# Minibinder design against a Chloroflexota retroviral aspartyl protease

Target, a retroviral aspartyl protease from Chloroflexota (possibly one domain of it): MGSFSTTVRVGNPAGGDTFEVEALVDTGASHSMFPTSLLDALHIARRSQFDGTLADGSEVSYWSGWALIGIDGEEATCRVIFGPEGDDSSVVGSTTLQMLMFKVDPVREVLEPTTRIRL

Starting binder: QSERERRIRAMIRYFRRLLTTLQTLMLEAFDEANAGGDDEEEAAEFDDELEAFQTFAMEEMMRAVRRAA

Backbone model:
Amino acid sequence: MGSFSTTVRVGNPAGGDTFEVEALVDTGASHSMFPTSLLDALHIARRSQFDGTLADGSEVSYWSGWALIGIDGEEATCRVIFGPEGDDSSVVGSTTLQMLMFKVDPVREVLEPTTRIRL
Amino acid sequence: QSERERRIRAMIRYFRRLLTTLQTLMLEAFDEANAGGDDEEEAAEFDDELEAFQTFAMEEMMRAVRRAA
Repeated sequence: MGSFSTTVRVGNPAGGDTFEVEALVDTGASHSMFPTSLLDALHIARRSQFDGTLADGSEVSYWSGWALIGIDGEEATCRVIFGPEGDDSSVVGSTTLQMLMFKVDPVREVLEPTTRIRL
Repeated sequence: QSERERRIRAMIRYFRRLLTTLQTLMLEAFDEANAGGDDEEEAAEFDDELEAFQTFAMEEMMRAVRRAA
């Protein structure tokens, strides 16, 4: 079951310009991650740090903040991680998908709304 | 069916918009109350609680919508 990418709009919850980026949909990640330079350009404040463990076992901390995240006409304020630079560095995690009420369709490799009526 | 689905999505979007507004106000109030402070521990604790509340509120709204459907 593979990962896929989607177009994500990222902005400051207080308003202003937004950027669109391609992000990997990865439900194994708890939080979305975007390049630090992108979040800085949006004036997202570094508020607190999450602890993490690198592949070599060393402990690291990542800055976190709050960003407005939009996918397919849905948007919400979500906690995000200041991540590495690069065109392929953006990730949409499970907490963002929950706030936007999407589920992953792994066969079609798309996001689907989760609010289906039970009738 | 698609009309009902549209209405349900609209309700949840409205709720989420209210949540986003509330969260922004709470963040601004916290930051104003701690202006000039450099207390990362208090910010981390506040943000942890805000995220937990956000998750809880959305889950409860989703549960209520599913039950009514």

All structures and effects on binding described here were computed rather than measured, and are best read as informed guesses.

## 1. R16F/E51V/R66E

This variant was predicted to bind much worse than the starting binder, which remained the working design. Binder Arg16 had formed a salt bridge with target Glu74 and hydrogen bonds to the backbone of Glu75, Met99 and Leu100, whereas Phe16 only rested against Leu100 and Met101. Binder Val51 still touched target Trp66 and Arg79, but lacked the glutamate's hydrogen bond to His31 and salt bridge with Arg79. Binder position 66 made no lasting contact either way. Stripping polar interactions from both helices probably contributed, though no single substitution could be blamed.

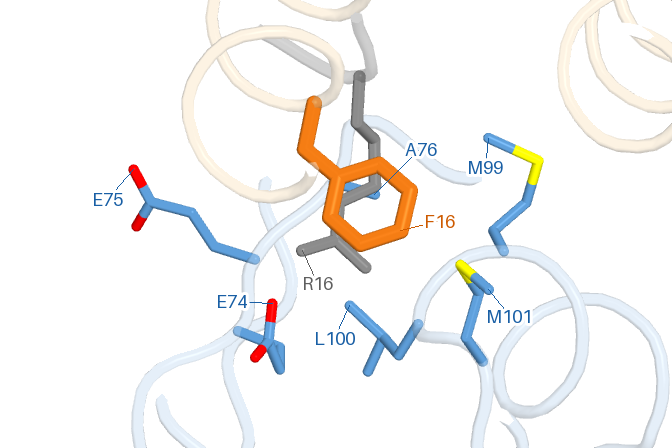
R16F near target Glu74, Glu75, Met99 and Leu100, with the old side chain in gray, the new one in orange and target residues in blue. Only one of the repeated predictions is pictured each time, with dashes for its possible hydrogen bonds; the discussion ignores those that don't recur across predictions.

## 2. R9M/D47L/R67D

Predicted binding was sharply reduced by these substitutions. Binder Asp47, on the second helix, had paired with target Arg47 and hydrogen-bonded to Trp66. Leucine can do neither and kept only a nonpolar contact with the arginine, while binder Leu50 also left Trp66. Binder Met9 gained contact with target Met101 and Thr115, and position 67 stayed off the interface. The lost polar group at binder position 47 was a plausible cause, but was not tested alone.

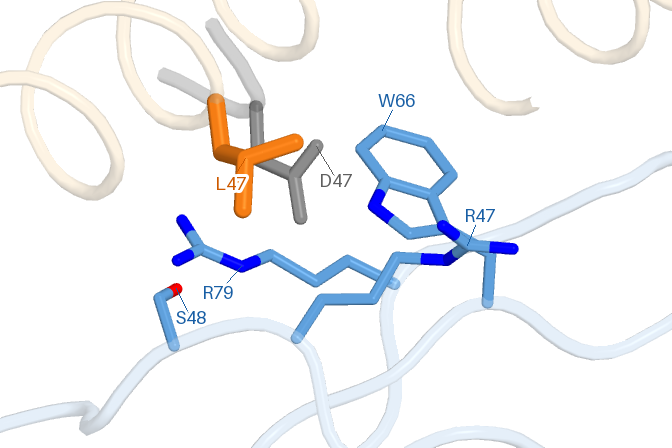
D47L beside target Arg47, Ser48, Trp66 and Arg79.

## 3. R13K/Q23E

The pair left predicted binding essentially unchanged. On the first helix, binder Lys13 exchanged the arginine's salt bridge with target Glu74 for a hydrogen bond to the backbone of Gly73. Binder Glu23, like the glutamine before it, only grazed the target. The salt bridge from position 13 therefore appeared replaceable.

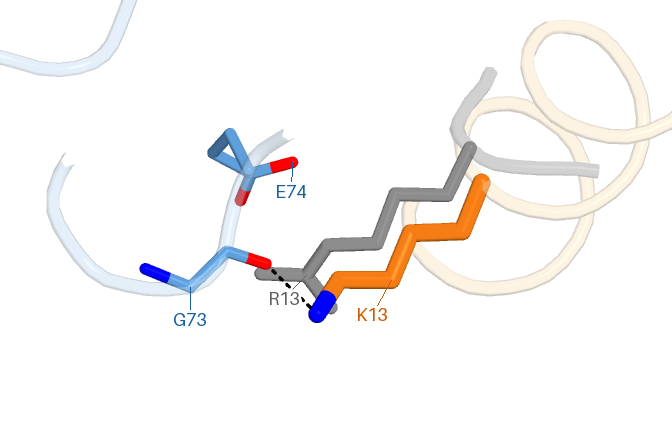
R13K next to target Gly73 and Glu74.

## 4. I12W/Q54N/M58W

These substitutions were predicted to weaken binding. Binder Gln54 had hydrogen-bonded to the backbone of target Thr77 and lain against Met99, but asparagine, one carbon shorter, held neither contact. Binder Trp12 kept target Met101 and lost Thr115, while Trp58 stayed on Met99 and Met101 and added a hydrogen bond to the Gln98 backbone. Either the shorter reach at position 54 or crowding by the tryptophans around Met101 could have been responsible.

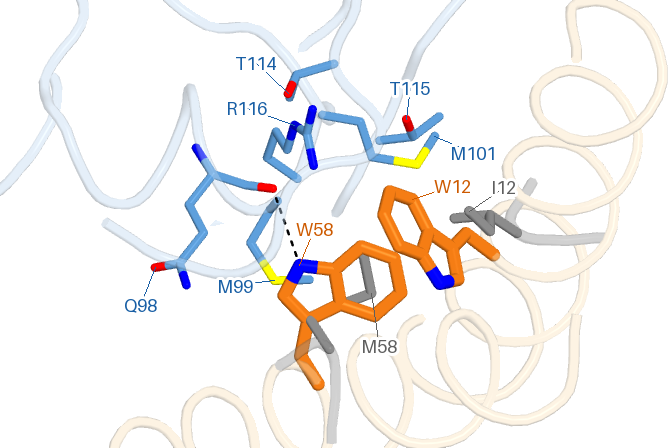
M58W and I12W around target Gln98, Met99, Met101 and Thr115.

## 5. D31E

D31E was predicted to be tolerated, with no clear gain. Binder Glu31 preserved the aspartate's salt bridge with target Arg47, and neighboring binder Phe30 settled against the same arginine. The flexible partner seemed to accept an acid of either length.

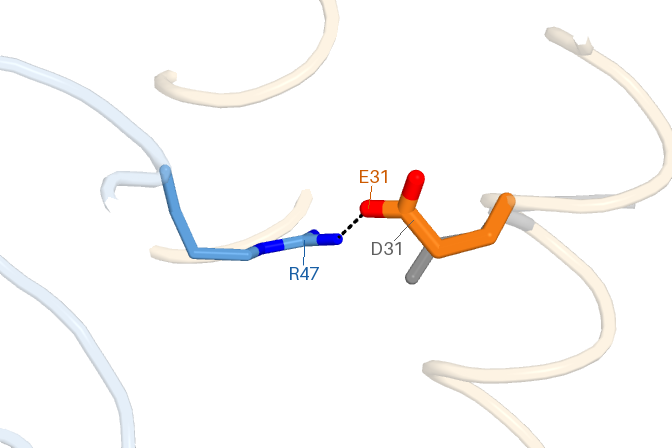
D31E with target Arg47.

## 6. A44S

The predicted effect of A44S was neutral. Alanine and serine at this position on the binder's second helix both just brushed target Ser48 and Arg79, and the added hydroxyl found no steady partner. Binder Arg16 lost its hydrogen bond to the target Leu100 backbone and Met58 slipped off Met101, at no evident cost.

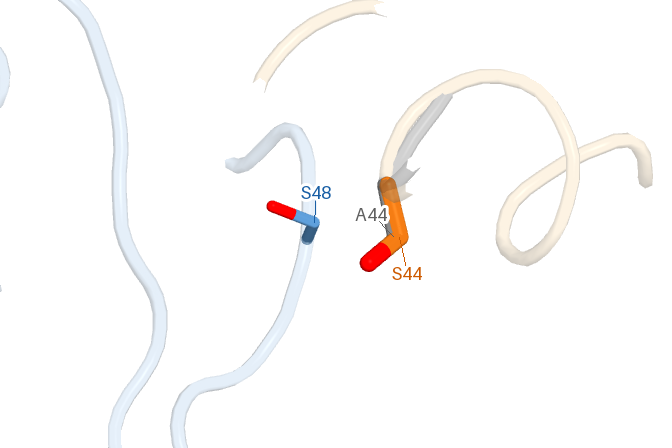
A44S near target Ser48.

## 7. R16V/E40Y

This variant was predicted to bind about as well as the working design. Binder Val16 touched only target Ala76, giving up the arginine's salt bridge and all its backbone hydrogen bonds. Binder Tyr40 stayed against target Trp63 but lost the glutamate's contacts with Ser48 and the Gln49 backbone. Unless the tyrosine compensated in some unseen way, Arg16 mattered less than its contacts implied. In hindsight, variant 1 more likely suffered from the bulk of Phe16 or from its other substitutions.

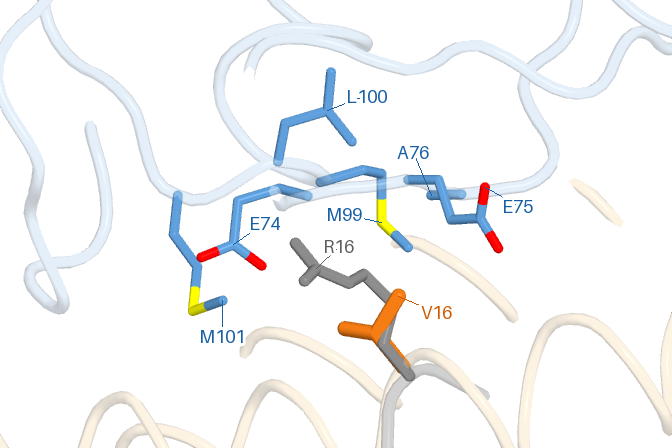
R16V facing target Glu74, Ala76, Met99 and Leu100.

## 8. L27Y/A44E/R66S

Together, these were predicted to be damaging. Binder Tyr27 retained the leucine's contact with target Trp66, added a hydrogen bond to it and reached Arg47. Binder Glu44 remained peripheral, and Ser66 had no stable partner. Elsewhere, binder Ile12 left target Thr115, and Arg16 and Thr20 lost hydrogen bonds to the target backbone. The same losses had occurred in tolerated variants, so the contacts did not explain the decline.

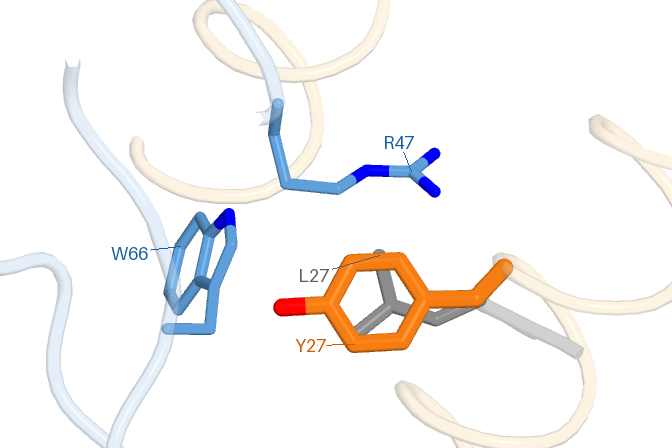
L27Y beside target Arg47 and Trp66.

## 9. Q23R

On its own, Q23R had a strongly negative predicted effect. Binder Gln23 had only skimmed target Trp66 and Thr77, whereas Arg23 pressed against both and hydrogen-bonded to the side chain and backbone of Thr77. Binder Thr20 lost its own bond to that backbone, as it had harmlessly before. Since glutamate had been tolerated at position 23, a long, positive side chain may have been hard to accommodate there. Extra contacts did not guarantee better predicted binding.

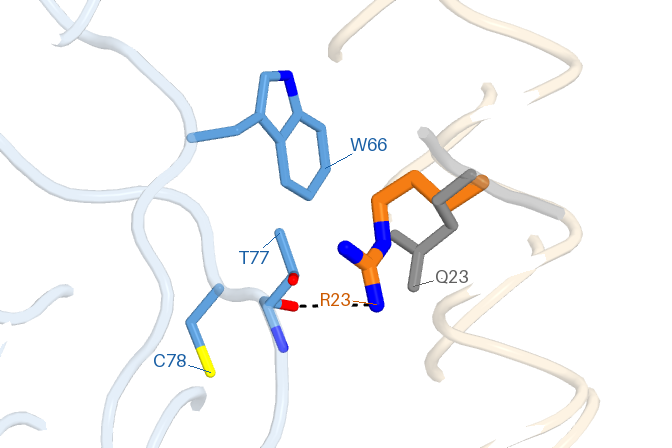
Q23R with target Trp66, Thr77 and Cys78.

## 10. I12D/L27V/F46Y

Predicted binding was reduced in this variant. Binder Asp12 lost the isoleucine's contact with target Thr115 and placed a charge against nonpolar Met101, probably a poor trade because a carboxylate is costly to remove from water. Binder Val27 still reached target Trp66, and Tyr46 stayed at the fringe of Arg47, as the phenylalanine had. Position 12 was the likeliest cause on chemical grounds, though it was not isolated.

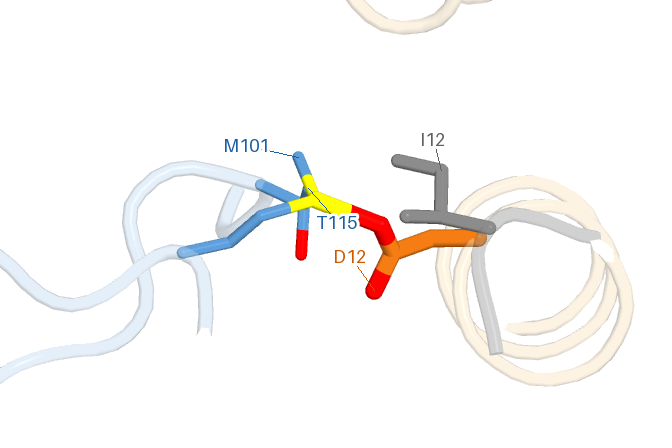
I12D near target Met101 and Thr115.

## 11. T20S/A44R

These substitutions made no appreciable difference to predicted binding. Binder Thr20 had leaned on target Thr77 and bonded to its backbone, while Ser20 bonded to its side chain instead. Binder Arg44 reached target Ser48, which alanine had scarcely touched. Neither position seemed to depend on its original residue.

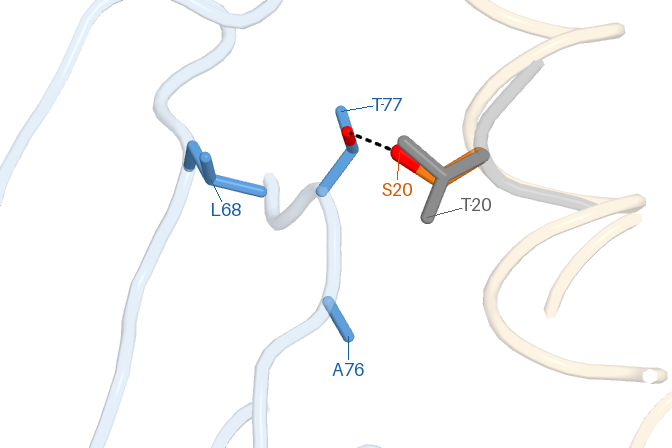
T20S beside target Leu68, Ala76 and Thr77.

## 12. L27W

With L27W, predicted binding was about unchanged. The binder's leucine had met only target Trp66, whereas the tryptophan also spread over Pro13, Arg47 and Thr77. Meanwhile, binder Ile12 and Arg16 lost some contact with target Thr115, Glu74 and Leu100. The site evidently had room for a large ring, but any local gain may have been offset along the helix.

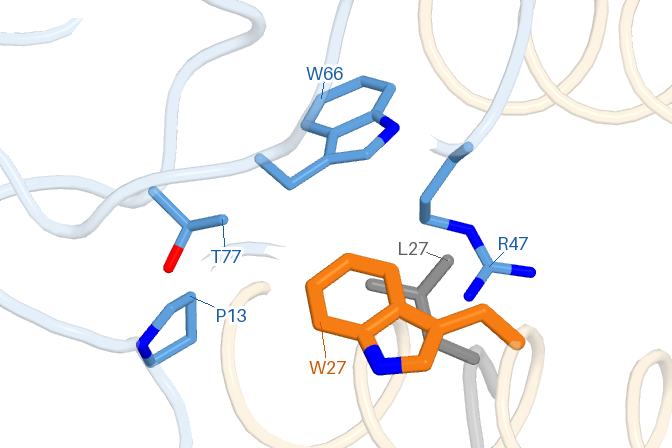
L27W among target Pro13, Arg47, Trp66 and Thr77.

## 13. R9F

R9F was predicted to strengthen binding, and the variant became the working design. Binder Arg9, early in the first helix, had made only glancing contact with the target. Phe9 nestled against target Glu74, Met101, Pro113 and Thr115, and its rigid ring probably covered the nonpolar parts of this patch better than a flexible, charged chain. Methionine had reached part of the patch in variant 2, where the accompanying substitutions obscured its effect.

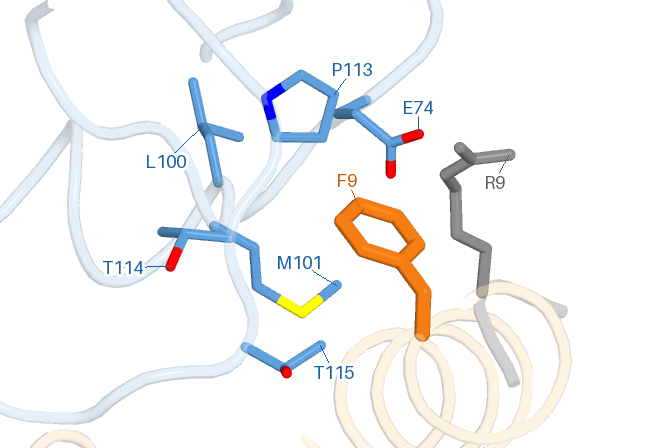
R9F with target Glu74, Met101, Pro113 and Thr115.

## 14. F30Y/F46Y/Q54W

This combination was predicted to bind far worse than the working design, now carrying Phe9. Binder Trp54 kept contact with target Met99 but lost the glutamine's hydrogen bond to the Thr77 backbone. Both new tyrosines remained marginal to target Arg47. Binder Phe9 also lost target Glu74, and Met62 shifted from Met101 to Arg116. Taken with variant 4, this suggested that glutamine's length and amide suited position 54, although both replacements came with other changes.

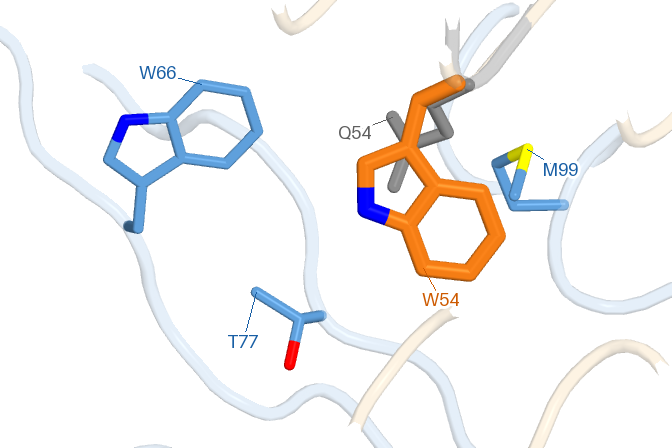
Q54W near target Trp66, Thr77 and Met99.

## 15. T20R/D47Q

Predicted binding was improved, and both substitutions were carried forward. Binder Thr20 by now hardly engaged the target, but Arg20 formed a salt bridge with target Glu75, hydrogen-bonded to the Pro13 backbone and lay along Leu68. Binder Gln47 gave up the salt bridge with target Arg47, yet still touched it, reached Ser48 and kept the hydrogen bond to Trp66. Position 47 thus did not need a negative charge. The share of each substitution in the gain was unresolved.

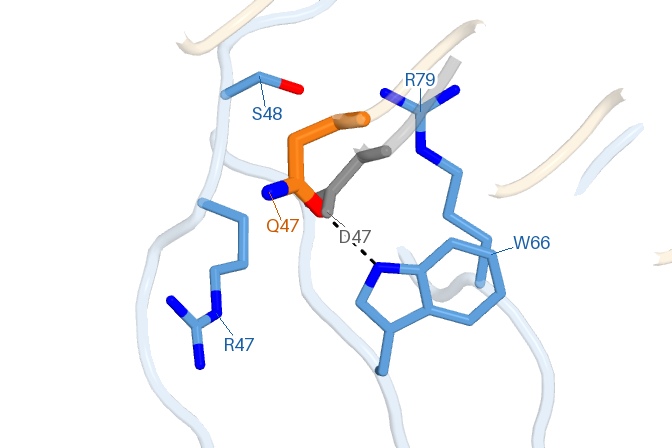
D47Q beside target Arg47, Ser48, Trp66 and Arg79.

## 16. M26R/Q47D/E59R

The predicted effect of this set was strongly negative, and the working design was retained. Binder Asp47 restored the salt bridge with target Arg47 and kept the bond to Trp66, but left Ser48. Binder Arg59 lost the glutamate's contact with target Leu119, and position 26 had no steady contact before or after. Aspartate had served in earlier working designs, so these contacts gave no convincing account of so large a drop.

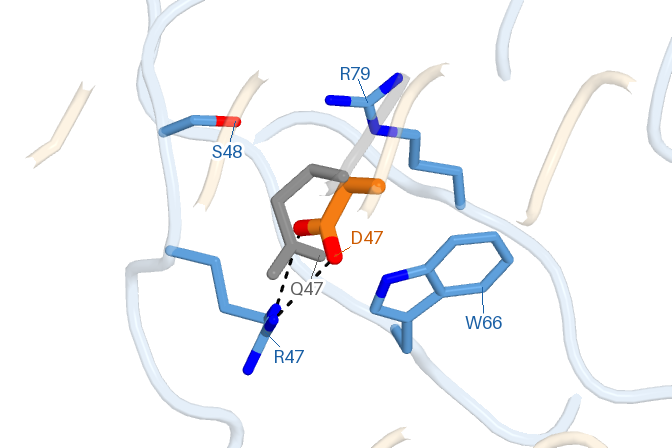
Q47D with target Arg47, Ser48, Trp66 and Arg79.

## 17. T55H/E59R/A69V

This variant was predicted to bind better, and all its substitutions were kept. On the second helix, binder His55 retained the threonine's contact with target Leu119 and added Thr95. This time binder Arg59 both touched Leu119 and hydrogen-bonded to its backbone, while terminal Val69, like alanine, stayed clear. Binder Met58 and Arg66 also gained contact with target Ile117 and Arg116, respectively. A firmer hold on the target's C-terminal tail probably helped. Given variant 16, the contribution of Arg59 appeared to depend on the residues accompanying it.

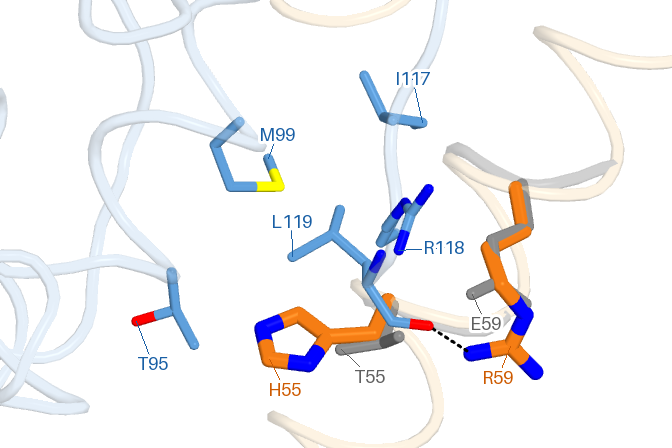
E59R and T55H near target Thr95, Ile117 and Leu119.

## The final design

The best design combined R9F/T20R/D47Q/T55H/E59R/A69V. It was predicted to bind far better than the starting binder, with a confidently modelled interface.

Final binder: QSERERRIFAMIRYFRRLLRTLQTLMLEAFDEANAGGDDEEEAAEFQDELEAFQHFAMREMMRAVRRAV

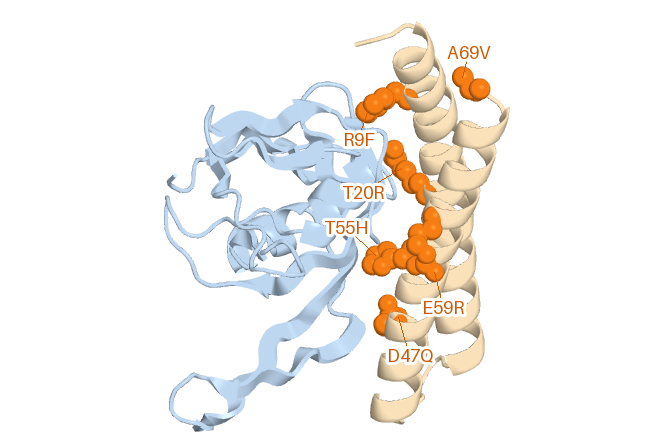
The final complex, with the target in pale blue, the binder in pale orange and side chains that differ from the start as orange spheres.

## What this target wants from a binder

The predictions favored hydrophobic cover around target Met99, Met101 and Pro113 through Leu119, supplied by binder Phe9, Ile12, Met58 and Met62. Phenylalanine at position 9 was the only gain traced to a single substitution. Binder His55 and Arg59, introduced together, extended the hold on the target's tail.

Elsewhere, the predictions favored polar side chains with suitable reach. Binder Arg20 paired with target Glu75, and Arg13 and Arg16 with Glu74, though the latter two appeared replaceable. Acids at binder positions 31, 48 and 51 met target Arg47 and Arg79. Around target Trp66, the favored arrangement was a hydrogen-bonding residue at binder position 47, ultimately glutamine, with Leu50 alongside and Gln54 bonded to the target Thr77 backbone.

The clearest thing to avoid was arginine at binder position 23. With less certainty, because they were tried only in combinations, the predictions also disfavored aspartate or tryptophan at binder position 12, phenylalanine at 16, leucine at 47, valine at 51, and asparagine or tryptophan at 54.